# Substitutions in an antibody Fv against a DUF2188 protein

The target was a bacterial DUF2188 domain-containing protein, possibly just one domain of it: MSKKDVHVVPHPEGWVVKREGADRASSVHDRKADALDAGRDLARKDEVELVIHGQDGKIHDSDSYGNDPHPPGDEKH

The starting Fv, numbered sequentially along each chain, was: VH: EVKLEESGGGLVQPGGSMKLSCAASGFTVGNIFIDWVRQSPEKGLEWVAEIWPKAAGSAIHYAESVKGRFTVSRDDSKSSVYLQMNSLRAEDTGIYYCSGQVFYYWGQGTLVTVSA VL: QVVLTQSPGIMSASPGEKVTITCSASSSVSNMYWFQQKPGTSPKLWIYSTSNLVSGVPARFRGSGSGTSYSLTISRMEAEDAATYYCQQDESAEITFGGGTKLEIK

Structure prediction before any mutation:
Amino acid sequence: MSKKDVHVVPHPEGWVVKREGADRASSVHDRKADALDAGRDLARKDEVELVIHGQDGKIHDSDSYGNDPHPPGDEKH
Amino acid sequence: EVKLEESGGGLVQPGGSMKLSCAASGFTVGNIFIDWVRQSPEKGLEWVAEIWPKAAGSAIHYAESVKGRFTVSRDDSKSSVYLQMNSLRAEDTGIYYCSGQVFYYWGQGTLVTVSA
Amino acid sequence: QVVLTQSPGIMSASPGEKVTITCSASSSVSNMYWFQQKPGTSPKLWIYSTSNLVSGVPARFRGSGSGTSYSLTISRMEAEDAATYYCQQDESAEITFGGGTKLEIK
Repeated sequence: MSKKDVHVVPHPEGWVVKREGADRASSVHDRKADALDAGRDLARKDEVELVIHGQDGKIHDSDSYGNDPHPPGDEKH
Repeated sequence: EVKLEESGGGLVQPGGSMKLSCAASGFTVGNIFIDWVRQSPEKGLEWVAEIWPKAAGSAIHYAESVKGRFTVSRDDSKSSVYLQMNSLRAEDTGIYYCSGQVFYYWGQGTLVTVSA
Repeated sequence: QVVLTQSPGIMSASPGEKVTITCSASSSVSNMYWFQQKPGTSPKLWIYSTSNLVSGVPARFRGSGSGTSYSLTISRMEAEDAATYYCQQDESAEITFGGGTKLEIK
């Protein structure tokens, strides 16, 4: 049983919080801050990485909440 | 303006193969979620497959009803996503849509008819 | 897999009537999504995350519910609302849609 990272992705109605695989649920938030709060809660509970996508399709930020050996990514605005 | 356009549908015999294309314009296709959804009178809307953004590892998932027979791929240089359909059955008949960014964008659909 | 059962399958409403379409899930889900589809066109995302209207959707629409019971409500039916409505969930590994509710104008 492996849990998958939580992704926060731009969406025309705001921002999407998505998880991959079983137990995945998505939510769409009109404010980035609300999507980040929801994503952090999920990533913290699942002890996985929170991956934040930019409008350009690149990873702008990545935070680890578990024993994942992957180091946190560089902070981006 | 974001646009998704499906193509490649048509008539095919059971056991045959067909490749659908989804051409994207107005954004980089590798930056968004793309889902294939089909529609028939008997089953309504049915999710078929998805491909995740490149930054999320381009993860690909299939509905159980098509797993092993259908393959999704993406070619960024042609701004397109493809659905290769093999071992086609009558129950695969329907209008196939490509849908983008968690079902916000939709193409016009392409009709696939699997009949003898 | 989560089976979504919509009720009714077909209904008619006069202009000005309140319309309620229901979507029942075989197991609990966190959100419900709704799509509108008119003949000869693609589905349109209509309501996201249970209760949020997509930009441009008339304010007479409302989404509500939780757990296994969700609904789409039109406070006052208008002719342009005649369409088929689908509910959708993505809680399970396999995304599923309801069977649809065809809403006709009387």

Every structure and outcome here comes from computational prediction, and no affinity was measured.

## 1. Heavy F33L and light S92L

With heavy F33L and light S92L, predicted binding fell far below that of the starting design, the first template. Phe33 in CDR-H1 had rested against target Val9 and Lys18, while Ser92 in CDR-L3 only grazed target Arg24. The mutant could not be placed reliably on the target. Losing the broad aromatic face may have mattered, but neither substitution was tested alone.

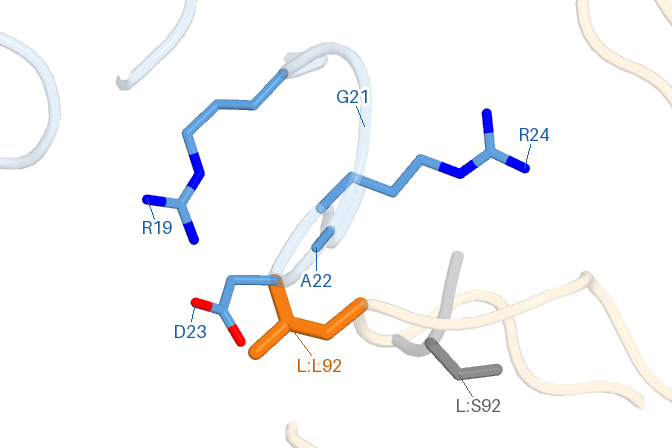
Light S92L overlaid on the template's pose near target Asp23 and Arg24, with the old side chain gray, the new one orange and the target blue. Dashes in these pictures mark polar contacts in a single prediction; the description keeps to bonds found in a majority of the models.

## 2. Heavy V102L

Applied to the template, heavy V102L was predicted to be detrimental to binding. Val102 in CDR-H3 had nestled against target His11 and Val16, and the mutant's position was uncertain. Leucine is also hydrophobic but reaches farther, which suggests limited room here.

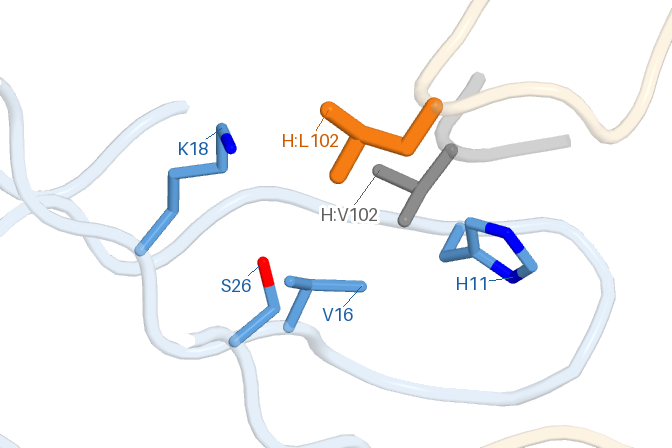
Heavy V102L beside target His11, Val16 and Lys18.

## 3. Heavy V102N

The heavy V102N mutant had far lower predicted affinity than the template, and no dependable binding mode. Asparagine is close to valine in size but would bring a polar amide against target Val16. Together with the leucine result, this implied that the site favored a side chain both compact and nonpolar.

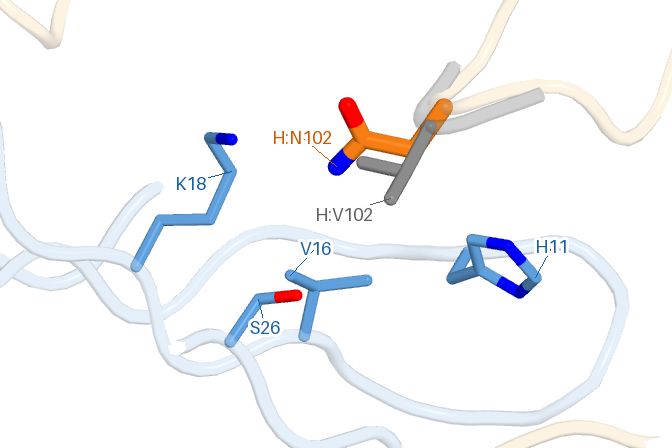
Heavy V102N overlaid on the template's pose near target His11 and Val16.

## 4. Heavy Y104Q

For heavy Y104Q, modelled binding worsened sharply. Tyr104 in CDR-H3 had lain along the target loop of His11, Pro12 and Glu13, and without it the complex was poorly defined. Glutamine can form hydrogen bonds, but probably could not replace a flat ring against histidine and proline.

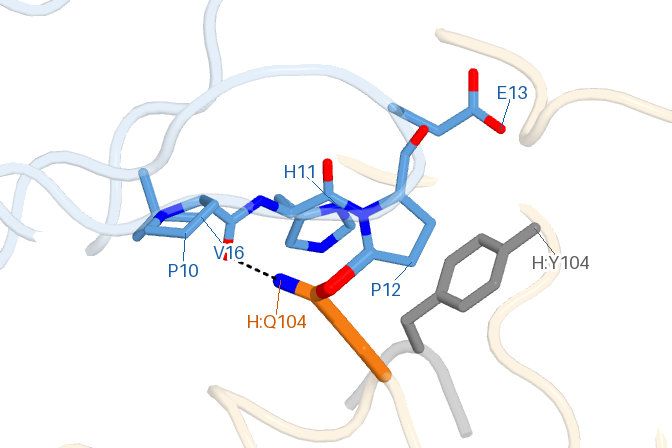
Heavy Y104Q beside target His11, Pro12 and Glu13.

## 5. Heavy F33W and Q101S

Together, heavy F33W and Q101S were predicted to benefit binding, and this mutant became the template. Trp33 kept phenylalanine's contacts with target Val9 and Lys18 and also reached Val16. In CDR-H3, Ser101 retained the backbone hydrogen bond to target His11, but gave up glutamine's packing there and its hydrogen bond to the Pro10 backbone. Heavy Ala55 also eased away from target Ile59.

The larger ring plausibly covered more of the nonpolar surface on the target's strands, though the gain belonged to the pair.

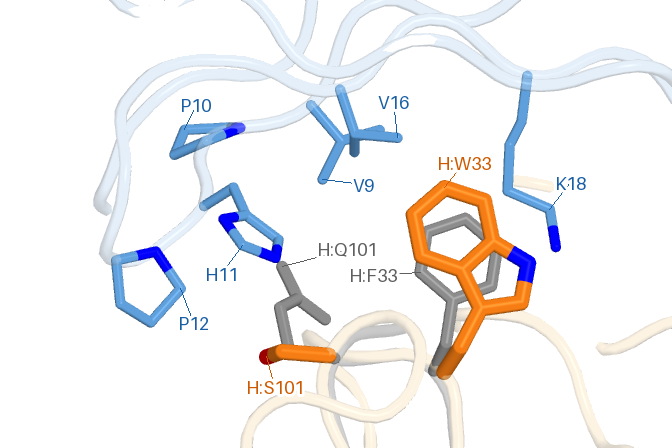
Heavy F33W and Q101S with target Val9, Pro10, His11, Val16 and Lys18.

## 6. Light E91D

The light E91D mutant showed higher predicted affinity and was carried forward as the template. This CDR-L3 position kept its backbone-to-backbone hydrogen bond with target Arg24, although the shorter acid sat near the like charge of target Asp23. Next door, light Asp90 gained salt bridges to target Lys18 and Arg24, while light Tyr33 lost a hydrogen bond to target Ser26. The benefit may therefore have been indirect, arising from a better-placed neighbor.

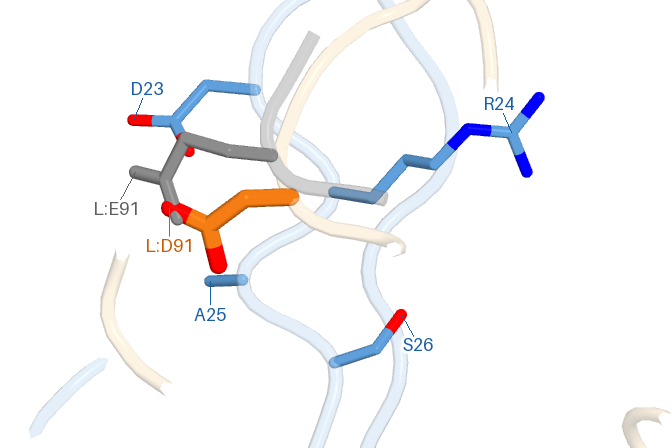
Light E91D beside target Asp23 and Arg24.

## 7. Heavy Y104R and light L53F

Combining heavy Y104R with light L53F made predicted binding much worse, leaving no trustworthy arrangement of the complex. Leu53 in CDR-L2 had only brushed target Glu13. Arginine might in principle pair with that glutamate, but it removed the tyrosine ring from the His11–Glu13 loop. The result echoed Y104Q, although the bulkier Phe53 could have contributed.

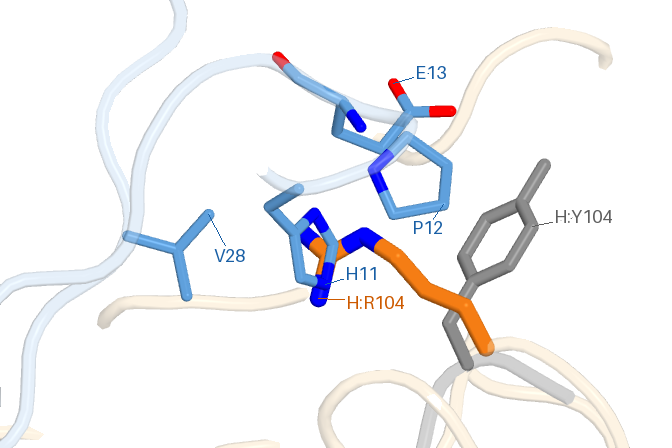
Heavy Y104R overlaid on the template's pose near target His11, Pro12 and Glu13.

## 8. Heavy A59G

Heavy A59G was predicted to help binding, and it joined the template. This CDR-H2 residue made only glancing contact with target Glu20, both before and after, so the contacts did not explain the gain. Glycine allows backbone angles that alanine disfavors, which may have let the loop settle.

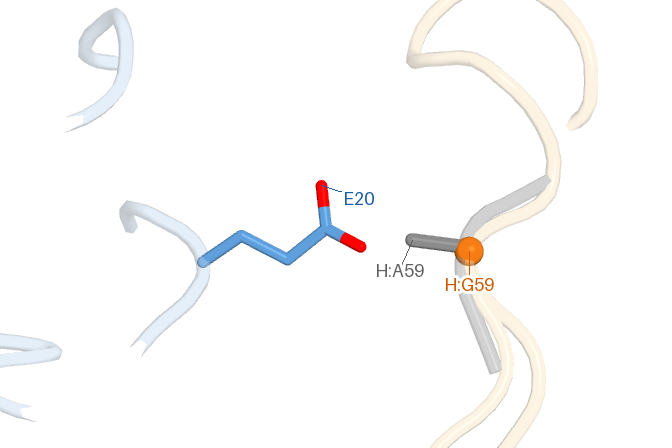
Heavy A59G beside target Glu20.

## 9. Heavy W52Y and light Y48H

The mutant carrying heavy W52Y and light Y48H had much lower predicted affinity and could not be positioned with confidence. Trp52 in CDR-H2 had spread across target His7, Lys18, Arg19 and Glu20, while framework Tyr48 leaned on target Glu13 and Val28. Both replacements were smaller rings, so either could have left surface uncovered.

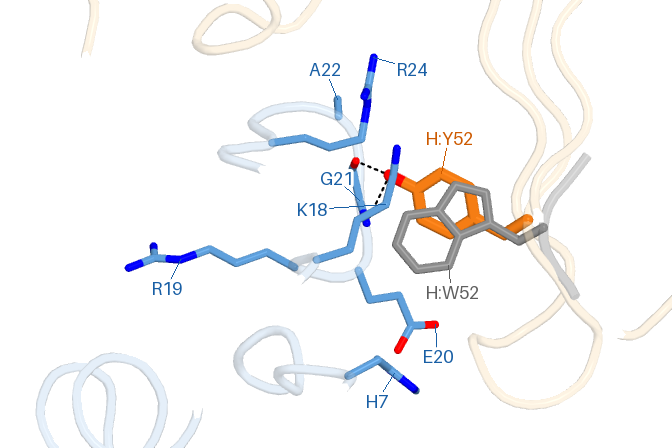
Heavy W52Y among target His7, Lys18, Arg19 and Glu20.

## 10. Heavy W52Y and Y104T

When heavy W52Y was paired with heavy Y104T, modelled binding again dropped steeply, with no reliable placement. Threonine is probably too short to span target His11 to Glu13 as Tyr104 had. Because W52Y never appeared alone, its own cost remained unknown.

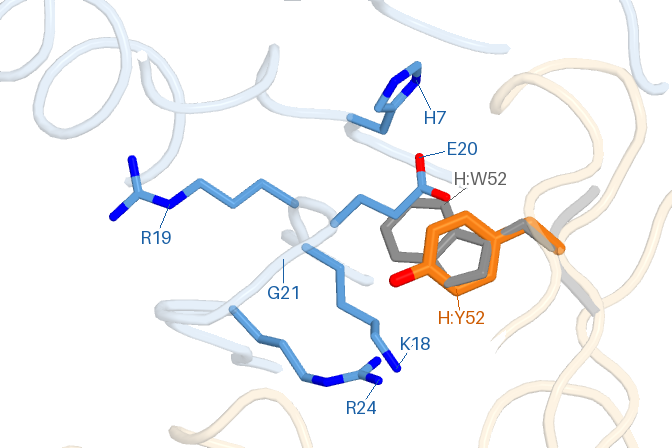
Heavy W52Y overlaid on the template's pose near target His7, Lys18 and Glu20.

## 11. Heavy A55G and light N31S

Heavy A55G with light N31S was predicted to be strongly detrimental to binding. In CDR-H2, position 55 stayed in faint contact with target His53 and Ile59, trading Gly57 for His7. In CDR-L1, the shorter Ser31 lost asparagine's hydrogen bond to the target Ser26 backbone.

Light Asp90 also lost its backbone hydrogen bond to Ser26, and light Asp91 and Ala93 lost theirs to target Arg24. Heavy Asn31 gained a bond to the target Asp56 backbone, apparently too little to compensate. The light chain's loosened hold seems a likely cause, though either substitution could have triggered it.

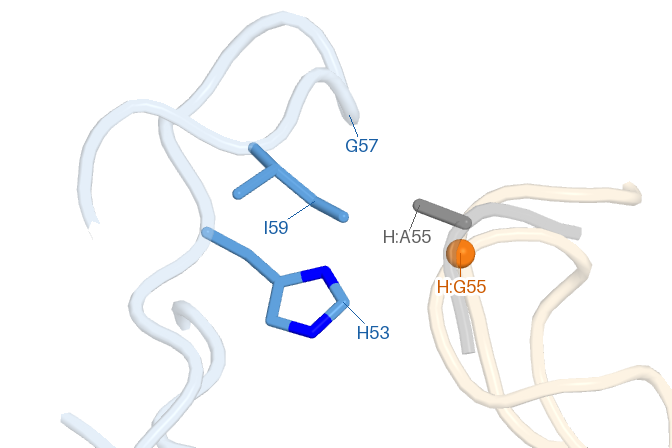
Heavy A55G near target His53, Gly57 and Ile59.

## 12. Light S55E

The light S55E mutant had lower predicted affinity than the template. Ser55 in CDR-L2 had hydrogen-bonded to target Glu13 through both backbone and side chain. Glutamate kept only the backbone bond and set one negative charge beside another. That exchange probably outweighed a new contact between light Val54 and Glu13.

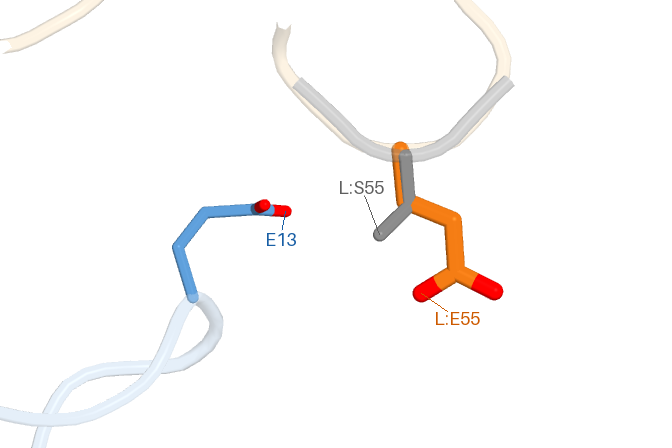
Light S55E beside target Glu13.

## 13. Light D90K

With light D90K, predicted binding deteriorated severely and the complex became uncertain. Asp90 in CDR-L3 had formed salt bridges with target Lys18 and Arg24 while hydrogen-bonding to Ser26. Reversing its charge presumably turned attraction to those basic residues into repulsion.

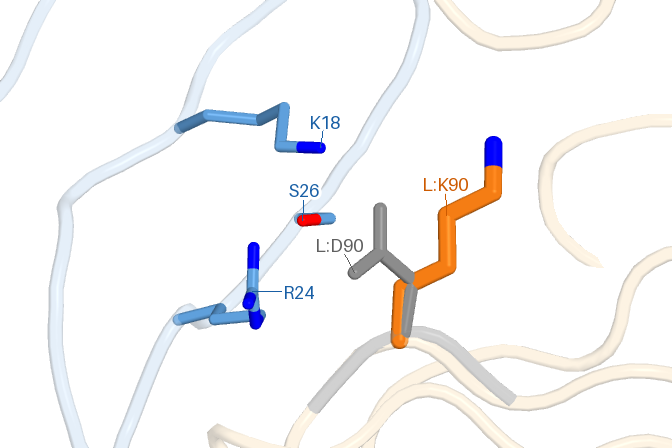
Light D90K overlaid on the template's pose near target Lys18, Arg24 and Ser26.

## 14. Heavy E50G and light S49R

Applied together, heavy E50G and light S49R were predicted to harm binding greatly, and no convincing binding mode emerged. Glu50 in CDR-H2 had made a salt bridge with target Arg24, which glycine cannot do. Ser49 in CDR-L2 had hydrogen-bonded to the target Val28 backbone, where arginine might be too bulky. Their effects could not be separated.

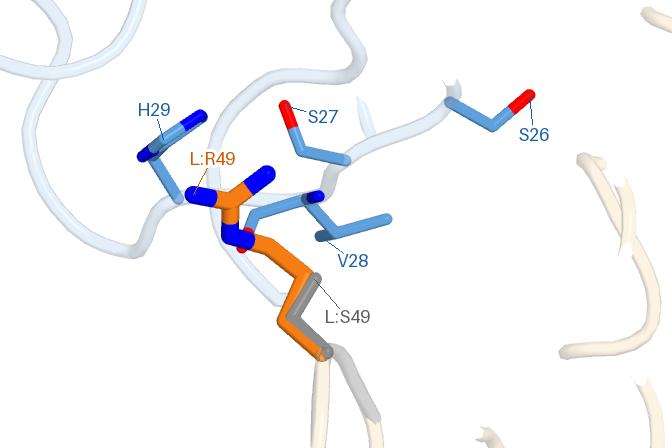
Light S49R overlaid on the template's pose near target Ser27, Val28 and His29.

## 15. Light Y48N and S55G

The light Y48N and S55G mutant fell far below the template in predicted affinity, with its placement unresolved. It lacked both the ring that had lain against target Glu13 and Val28 and the hydroxyl that had bonded to Glu13. Either loss may have weakened the hold on that target loop.

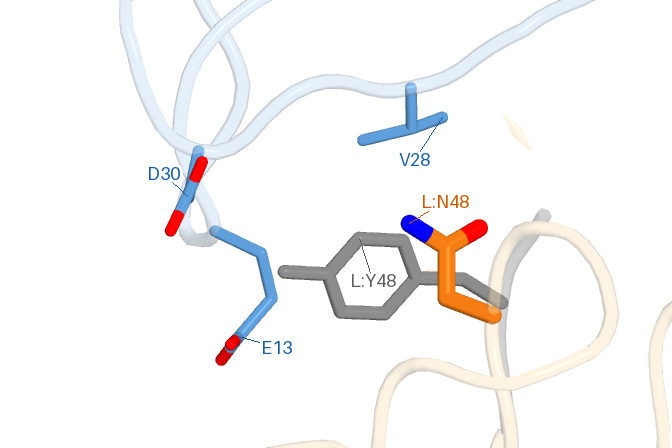
Light Y48N overlaid on the template's pose near target Glu13, Val28 and Asp30.

## 16. Heavy S101T

For heavy S101T, modelled binding worsened. Threonine preserved serine's backbone hydrogen bond to target His11 and its contact with Pro12, and added packing against His11. Heavy Val102 also reached target Lys18. These extra contacts did not account for the decline, though branching next to the backbone may have strained CDR-H3.

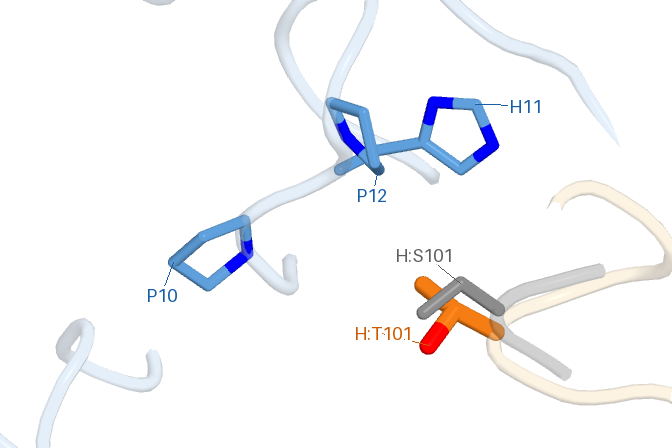
Heavy S101T beside target Pro10, His11 and Pro12.

## 17. Heavy Y105K and light D91E

Heavy Y105K with light D91E was predicted to be very damaging to binding, and the Fv could not be located reliably on the target. Tyr105 in CDR-H3 had rested on target Pro12, a contact better suited to a ring than to a flexible, charged lysine. D91E undid the favorable substitution of mutant 6, so both changes may have contributed.

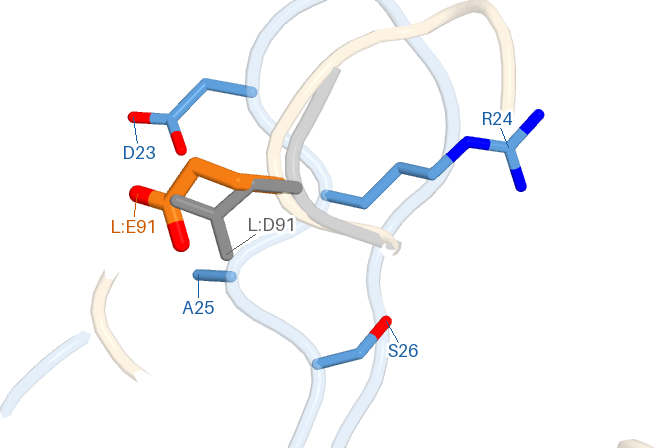
Light D91E overlaid on the template's pose near target Asp23 and Arg24.

## What this target wants from a binder

The best design was mutant 8, carrying heavy F33W, A59G and Q101S and light E91D: VH: EVKLEESGGGLVQPGGSMKLSCAASGFTVGNIWIDWVRQSPEKGLEWVAEIWPKAAGSGIHYAESVKGRFTVSRDDSKSSVYLQMNSLRAEDTGIYYCSGSVFYYWGQGTLVTVSA VL: QVVLTQSPGIMSASPGEKVTITCSASSSVSNMYWFQQKPGTSPKLWIYSTSNLVSGVPARFRGSGSGTSYSLTISRMEAEDAATYYCQQDDSAEITFGGGTKLEIK

Its predicted binding was far better than that of the starting Fv, although confidence in the interface was only moderate.

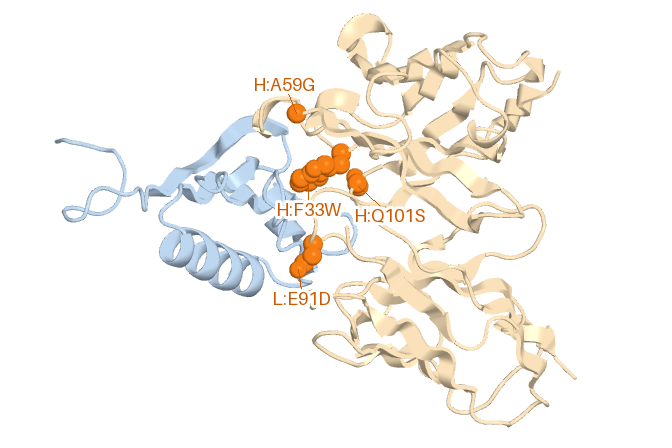
The final complex, with the target pale blue, the binder pale orange and the side chains that differ from the start as orange spheres.

The predictions favored broad aromatic coverage: heavy Trp33 over target Val9, Val16 and Lys18, heavy Trp52 over His7 and Lys18 to Glu20, heavy Tyr104 and Tyr105 along the Pro12 loop, and light Tyr48 against Glu13 and Val28. Of these, only Tyr104 was tested alone. Small residues were preferred nearby, with valine at heavy 102, serine over threonine at heavy 101, and glycine at heavy 59.

They also favored acids facing target Lys18 and Arg24, most clearly light Asp90, with heavy Glu50 also pairing with Arg24 and aspartate preferred at light 91. Neutral hydrogen-bonding residues completed the modelled interface: light Asn31 at target Ser26, light Ser49 at Val28 and light Ser55 at Glu13.

The predictions argued against shrinking or removing the aromatic rings, making heavy 102 longer or polar, placing a positive charge at light 90 or an acid at light 55, and disturbing the CDR-L3 backbone bonds to target Arg24 and Ser26.